# A minibinder on the strand edge and helical face of a barstar family protein

The binder covered a surface where an exposed β-strand lies beside a largely nonpolar helical face, bordered by acidic side chains. The target was a barstar family protein from an Alphaproteobacteria bacterium.

Target sequence: MAWDVVQINCDAIVDERSFHEEFAQAFGFPDQYDYTTVSWLKLLSQLDNAEKRLTAVYCEPNEVITIELLNVAAFAARCPEQMTLCIEGVAYINWARIEQDLKPVLALAFYGQQYYDLSDF

Starting binder: MKIKIEKIESPGYDEYEFTLEDDKGSLLYIRVQFEKDDDDDDDDEEEQQALLEFILDILERIARRR

Backbone model:
Amino acid sequence: MAWDVVQINCDAIVDERSFHEEFAQAFGFPDQYDYTTVSWLKLLSQLDNAEKRLTAVYCEPNEVITIELLNVAAFAARCPEQMTLCIEGVAYINWARIEQDLKPVLALAFYGQQYYDLSDF
Amino acid sequence: MKIKIEKIESPGYDEYEFTLEDDKGSLLYIRVQFEKDDDDDDDDEEEQQALLEFILDILERIARRR
């Protein structure tokens, strides 16, 4: 089944390793995923290639998957390098595809901060 | 390479759309959404502005490299 949106709660991301863990879980990266930027780029650049079954999440040809990042303001302050990687990585993936006469495959949606749930006090 | 920014106001939230394009197509589309909260207003504005500037700085860096 094709997907439209993948949602990631950035409160779970505190470093480079957890960045990769959250994306691997959200997209269903292979068990042998090596937690590197190169593999992250390779897997996300092929989301329209369902025949290879590289990931659990994929899109139909000429469709885009939107990555929704929740709690993004706190994430950007806590992990500016990982936030930068996400933005630069998506731009690189789409650029590399456009250079090969393919369509972009990813978009981003950021949701700032959420209000406190006062029931926790 | 061109950066476009548009603000869209709605009753429950403010939305900003960032687009990065070159001659061949759109490299990046980012939708940023902030919920409006009647209880807190000043601290939210500073945090929102910081996030928007952070995003724009990244987009400008990408545009210069290409």

Every structure and binding outcome described here was computed, not measured.

Residues numbered up to 66 belong to the binder, and all higher numbers cited belong to the target. The binder's third strand paired through backbone hydrogen bonds with target Leu108, Phe110 and Gly112. Its helix ran across the target from Val72 to Glu88, and a loop carrying Lys24 reached Ile98 and Glu99. Each candidate added several mutations to the incumbent, the best design so far, and was compared with it.

## The paired strand and its flanks

Leu28Val + Tyr29Phe + Gln33Arg + Asp43Glu left the predicted stability essentially unchanged, and the starting design remained the incumbent. Val28 kept target Ala91 but no longer reached Val90 or Leu108, and Phe29 lost its packing on Ala107. Positions 29 and 33 retained their backbone hydrogen bonds, which need no particular side chain and may explain the tolerance.

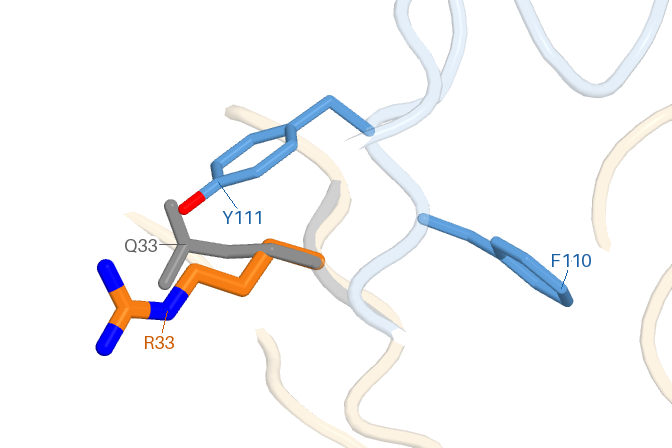
Gln33Arg beside Phe110 and Tyr111, with the old side chain in gray, the new one in orange and target residues in blue. The close-ups each come from a single predicted structure, whose polar contacts are dashed; the discussion ignores those that don't recur across predictions.

Ile30Glu + Asp44Glu + Leu51Arg + Arg61Ile was strongly disfavored by the calculation, which found no reliable binding mode. Ile30 had rested on target Leu108 and Phe110, and Leu51 on Val72 and Ala73. Charges on these nonpolar patches would be costly to strip of water, and Ile61 could not replace the arginine's salt bridge to Glu88.

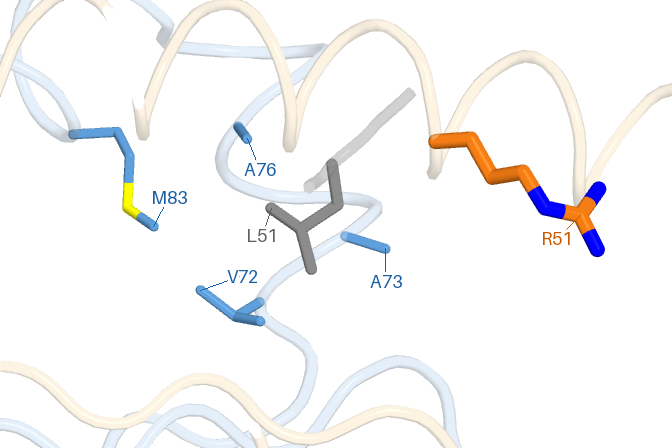
Leu51Arg, laid onto the earlier design's pose, with target Val72, Ala73, Ala76 and Met83.

With Asp22Leu + Lys24Phe + Leu28Ile + Leu51Met, the modelled interface deteriorated severely and the binder's placement became uncertain. Leu22 removed a like charge near target Glu99, but Phe24 gave up the salt bridge to the same residue. The changes at 28 and 51 were conservative, and the contacts did not reveal the cause.

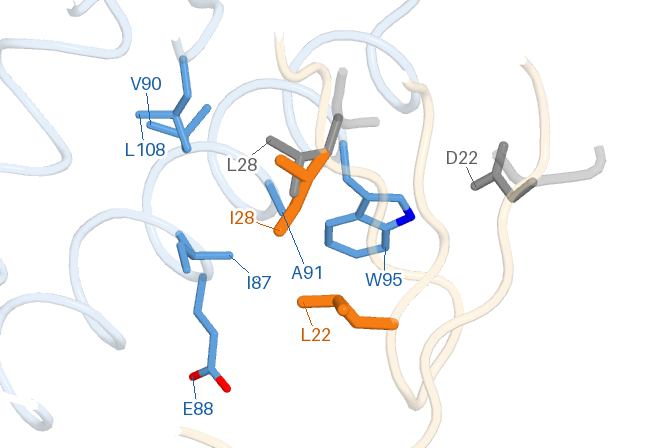
Leu28Ile and Asp22Leu with target Ile87, Glu88, Val90, Ala91, Trp95 and Leu108.

Lys24Asp + Leu28Ser + Glu47Gln + Phe54Val was predicted to destabilize the complex. Ser28 only grazed target Ala91, and Val54 only grazed Met83, where phenylalanine had also covered Ala76 and Pro80. Asp24 lost the salt bridge to Glu99, and Gln47 slipped off Ala73. The smaller side chains probably left too much nonpolar surface uncovered.

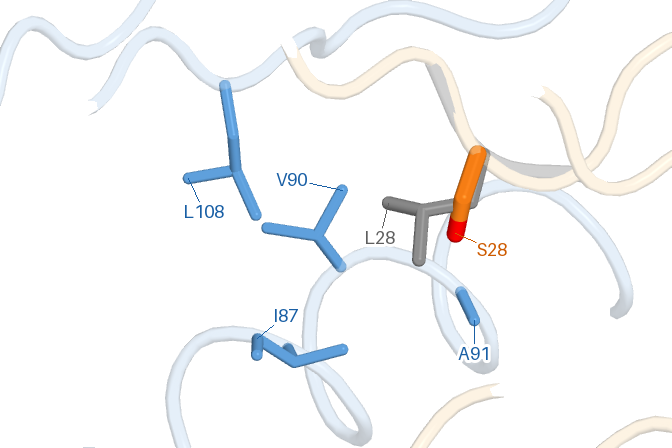
Leu28Ser with target Ile87, Val90, Ala91 and Leu108.

The calculation weighed heavily against Leu27Lys + Ile30Met + Leu59Phe + Ile62Arg. The binder shifted, and Lys27 lay on target Ile98 without the former packing on Trp95 or backbone hydrogen bond to Asn94. Met30 held Phe110 but lost Leu108. Phe59 reached Ala91 while Leu28 lost it, suggesting that the ring displaced existing packing.

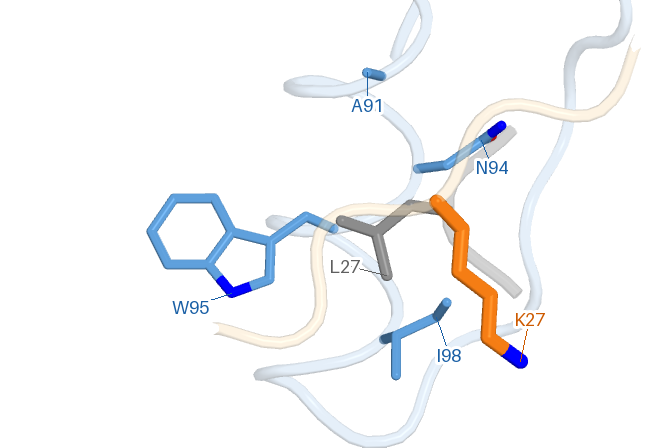
Leu27Lys with target Ala91, Asn94, Trp95 and Ile98.

## Where helix and strand meet the target

Val32Thr + Phe34Tyr + Ile55Phe + Arg66Glu made the modelled interface deteriorate, although Phe55 added target Met83 and Ile87 to its contact with Phe110. Thr32 placed a hydroxyl group near the Phe110 ring, and Glu66 made no lasting contact. Elsewhere, the Arg31 salt bridge to Glu68 and the Asp44 hydrogen bond to Gln113 disappeared. The extra packing apparently did not offset these changes.

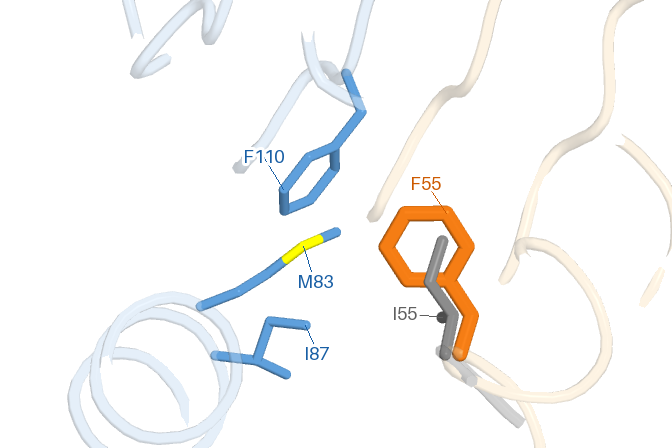
Ile55Phe with target Met83, Ile87 and Phe110.

Val32Ile + Phe34His + Leu59Tyr + Arg61Trp was sharply disfavored, and no dependable complex emerged. Trp61 could not pair with the charge of target Glu88, and Tyr59 brought a large ring to a position that had just brushed Ile87. Crowding was plausible, as was poorer packing at Phe110 and Gly112 from the strand mutations.

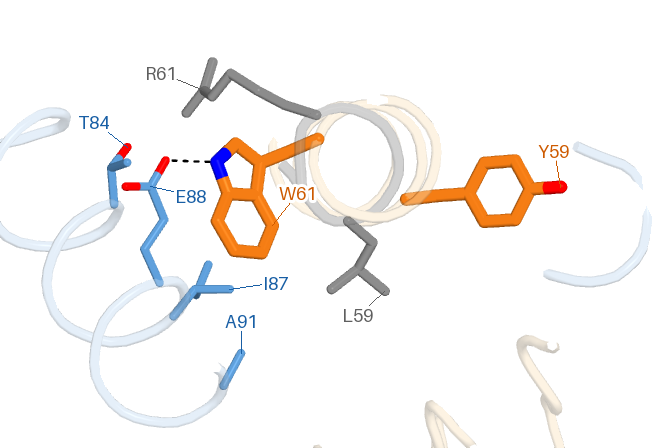
Arg61Trp and Leu59Tyr with target Thr84, Ile87, Glu88 and Ala91.

Ser26Ala + Ile30His + Ile58Leu + Arg61Tyr was predicted to destabilize the complex greatly, leaving the binder without a settled position. His30 brought a polar ring to the site on target Leu108 and Phe110, and Tyr61 removed the charge facing Glu88. Every replacement of Arg61 had accompanied a loss of pose, but always alongside other suspects.

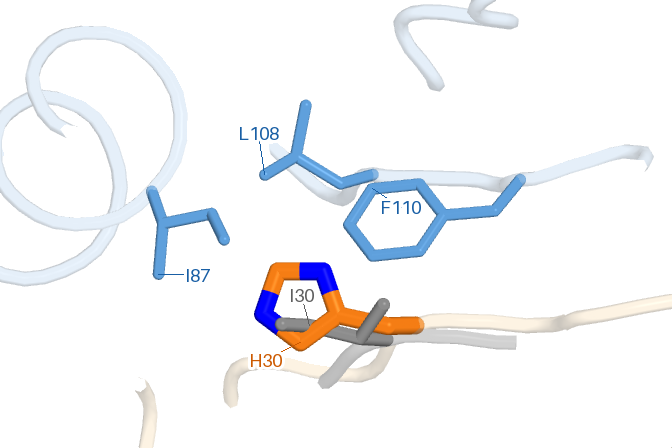
Ile30His with target Ile87, Leu108 and Phe110.

For Leu27Val + Phe34Val + Leu51Ala + Phe54Tyr, the modelled interface deteriorated drastically and no arrangement could be trusted. Ala51 offered little to cover target Val72 and Ala73, and Val34 removed the ring that had lain over Gly112. Tyr54 added a hydroxyl group near Ala76, Pro80 and Met83, where it may have lacked a partner.

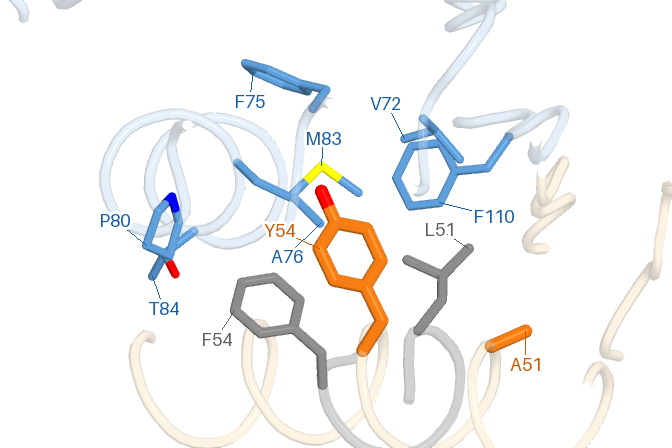
Phe54Tyr and Leu51Ala, laid onto the earlier design's pose, with target Val72, Phe75, Ala76, Pro80, Met83, Thr84 and Phe110.

## The two ends of the paired strand

Ser26Val + Leu28Ile + Gln33Arg + Ile55Val was neither favored nor disfavored by the calculation, so the incumbent stayed. Ile28 kept the leucine's partners and added target Ile87, while Val55 still packed on Phe110 and Val26 remained peripheral. Such aliphatic exchanges seemed acceptable, making Leu28Ile an unlikely sole cause of the earlier loss of pose.

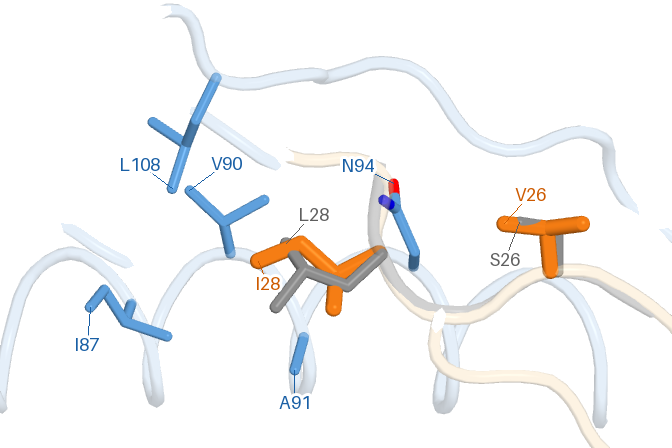
Leu28Ile and Ser26Val with target Ile87, Val90, Ala91, Asn94 and Leu108.

Leu27Val + Tyr29Phe + Gln33Arg + Arg66His was predicted to stabilize the complex and became the incumbent, carrying all four mutations forward. Val27 added packing on target Ala91 while keeping Trp95 and the backbone hydrogen bond to Asn94. Phe29 and Arg33 preserved the strand pairing, and His66 lightly touched Trp95.

Tyr29Phe and Gln33Arg had already appeared together without net benefit, which pointed tentatively to position 27 or 66. Valine suits a β-strand and may have fitted more snugly, though it had not rescued the candidate containing Ala51 and Tyr54.

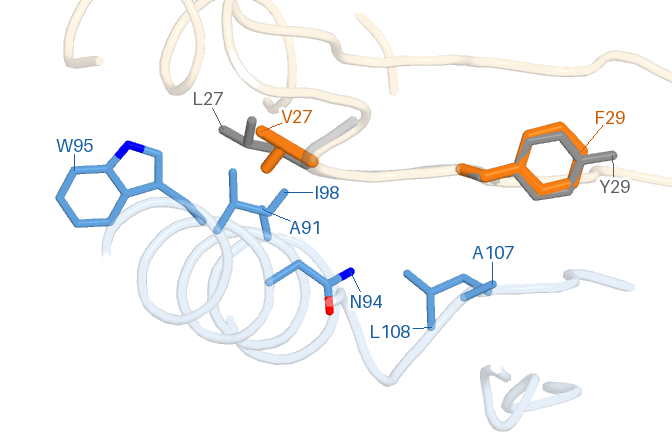
Leu27Val and Tyr29Phe with target Ala91, Asn94, Trp95, Ile98, Ala107 and Leu108.

## The acidic rim and the central patch

The calculation disfavored Lys24Asn + Asp44Tyr + Ile58Ser + Ile62Tyr relative to the new incumbent. Asn24 lost the salt bridge to target Glu99 and most of the packing on Ile98. Ser58 kept Ile87 but lost Thr84. Tyr62 spread from Glu88 onto Ala91 and Tyr92, a gain that apparently failed to compensate.

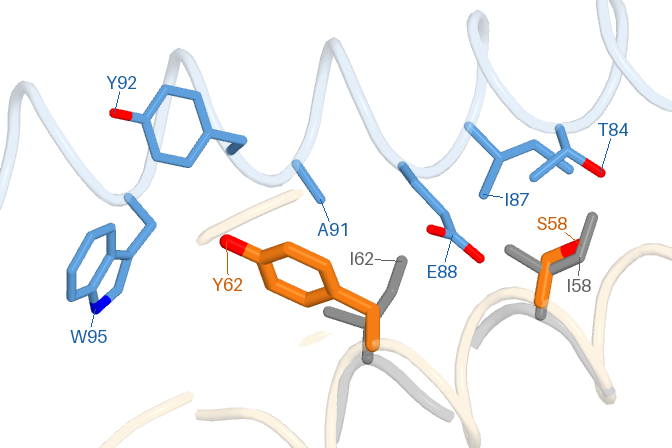
Ile62Tyr and Ile58Ser with target Thr84, Ile87, Glu88, Ala91, Tyr92 and Trp95.

Phe29Ile + Ile30Phe + Arg31Tyr + Arg33Asn brought a large predicted destabilization. Ile29 lost its backbone hydrogen bond to target Leu108. Tyr31 kept the strand pairing but none of the arginine's side-chain contacts with Glu68, Ala109 and Tyr111. Phe30 still met Leu108 and Phe110, yet Leu28 left Val90 and Ile55 left Phe110, as though the ring had pushed its neighbors aside.

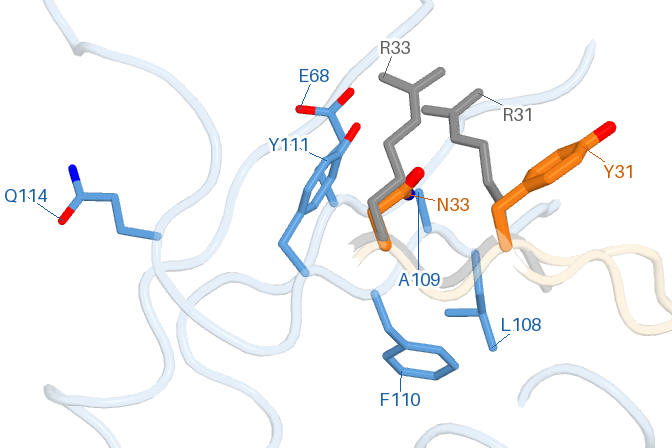
Arg31Tyr and Arg33Asn with target Glu68, Leu108, Ala109, Phe110, Tyr111 and Gln114.

The modelled interface deteriorated markedly with Ser26Thr + Ile30Phe + Glu47Gln + Ile58Lys. Phe30 again kept its partners while nearby packing changed, with Phe54 moving from target Ala76 toward Ile87. Lys58 placed a charged side chain against Thr84 and Ile87, and Gln47 lost Ala73 and a hydrogen bond to Gln113. The recurrence cast suspicion on Phe30 without isolating it.

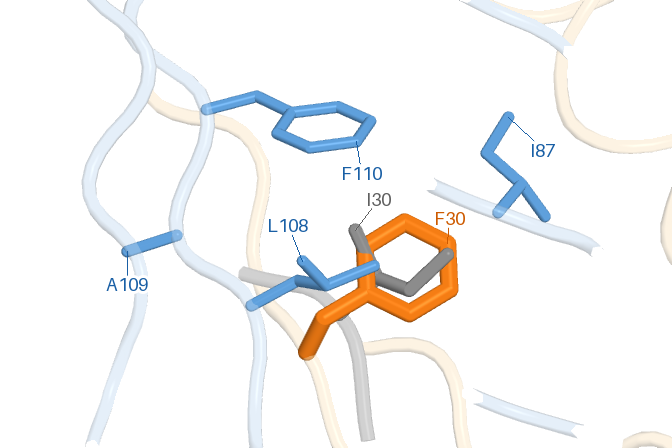
Ile30Phe with target Ile87, Leu108, Ala109 and Phe110.

Met1Val + Ile30Ala + Arg31Gln + Ile58Leu was disfavored by the calculation. Ala30 reached target Phe110 but not Leu108, suggesting that this site could be underfilled as well as crowded. Gln31 kept its backbone bonds and Ala109 but lost Glu68 and Tyr111. Val1 stayed on Trp95, and Leu58 added a contact with Glu88.

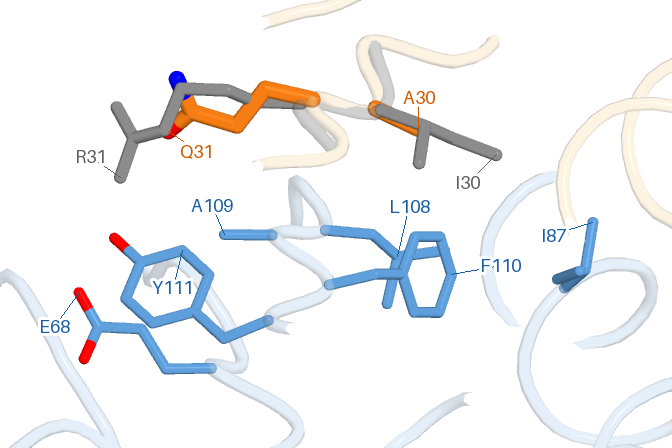
Arg31Gln and Ile30Ala with target Glu68, Ile87, Leu108, Ala109, Phe110 and Tyr111.

With Asp22Met + Arg31Met + Glu45Leu + Ile58Thr, the modelled interface improved, and all four mutations passed into a new incumbent. Met22 removed the like charge near target Glu99 and packed on Trp95 and Ile98, while Lys24 gained a salt bridge to Asp101. Met31 gave up the Glu68 salt bridge but, unlike tyrosine or glutamine, lay against both Ala109 and Tyr111.

Thr58 kept only Ile87, and Leu45 made no lasting target contact. Less repulsion and more nonpolar packing offered a plausible explanation, although no single mutation could be credited.

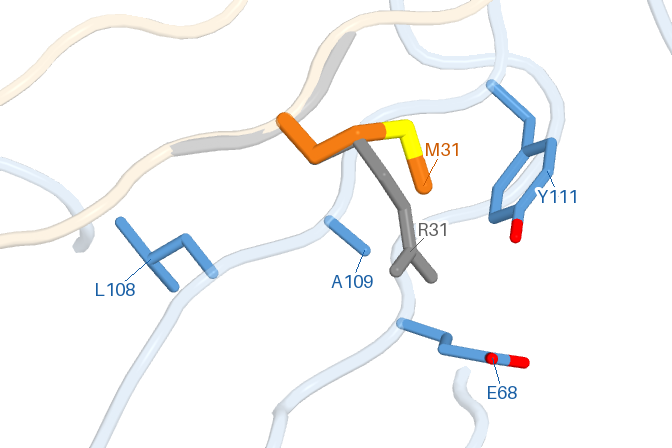
Arg31Met with target Glu68, Leu108, Ala109 and Tyr111.

## The whole interface

That candidate was the best overall, with a confidently modelled interface and a large predicted gain over the start. It combined Asp22Met + Leu27Val + Tyr29Phe + Arg31Met + Gln33Arg + Glu45Leu + Ile58Thr + Arg66His.

Final binder: MKIKIEKIESPGYDEYEFTLEMDKGSVLFIMVRFEKDDDDDDDDLEEQQALLEFILDTLERIARRH

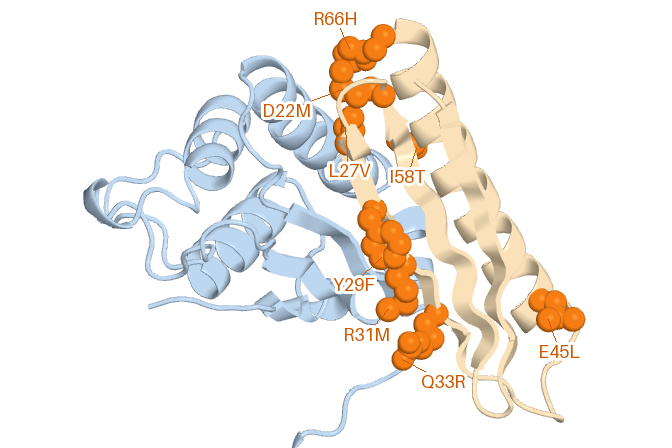
The final complex, with the target in pale blue, the binder in pale orange and side chains that differ from the start as orange spheres.

The predictions favored a binder that paired positions 29, 31 and 33 with the backbone of target Leu108, Phe110 and Gly112, and filled the adjoining surface with well-fitted nonpolar side chains. These were isoleucine at 30, leucine or isoleucine at 28, valine at 32 and an aliphatic residue at 55. On the helix, Leu51 and Phe54 covered the patch from Val72 to Met83, while threonine sufficed at 58 against Ile87.

Around this center, the calculations favored methionine at 22 and valine at 27 against Trp95, and methionine at 31 along Ala109 and Tyr111. Lys24 and Arg65 supplied positive charges for Asp101 and Glu88, and Arg61 seemed prudent to keep, although its salt bridge was not a feature of the final model. The changes to avoid, always judged in combination, were replacing Ile30 or Leu51, shrinking Phe54, placing serine at 28 or a large ring at 59, removing the charge at 24, and putting charged groups on the nonpolar center.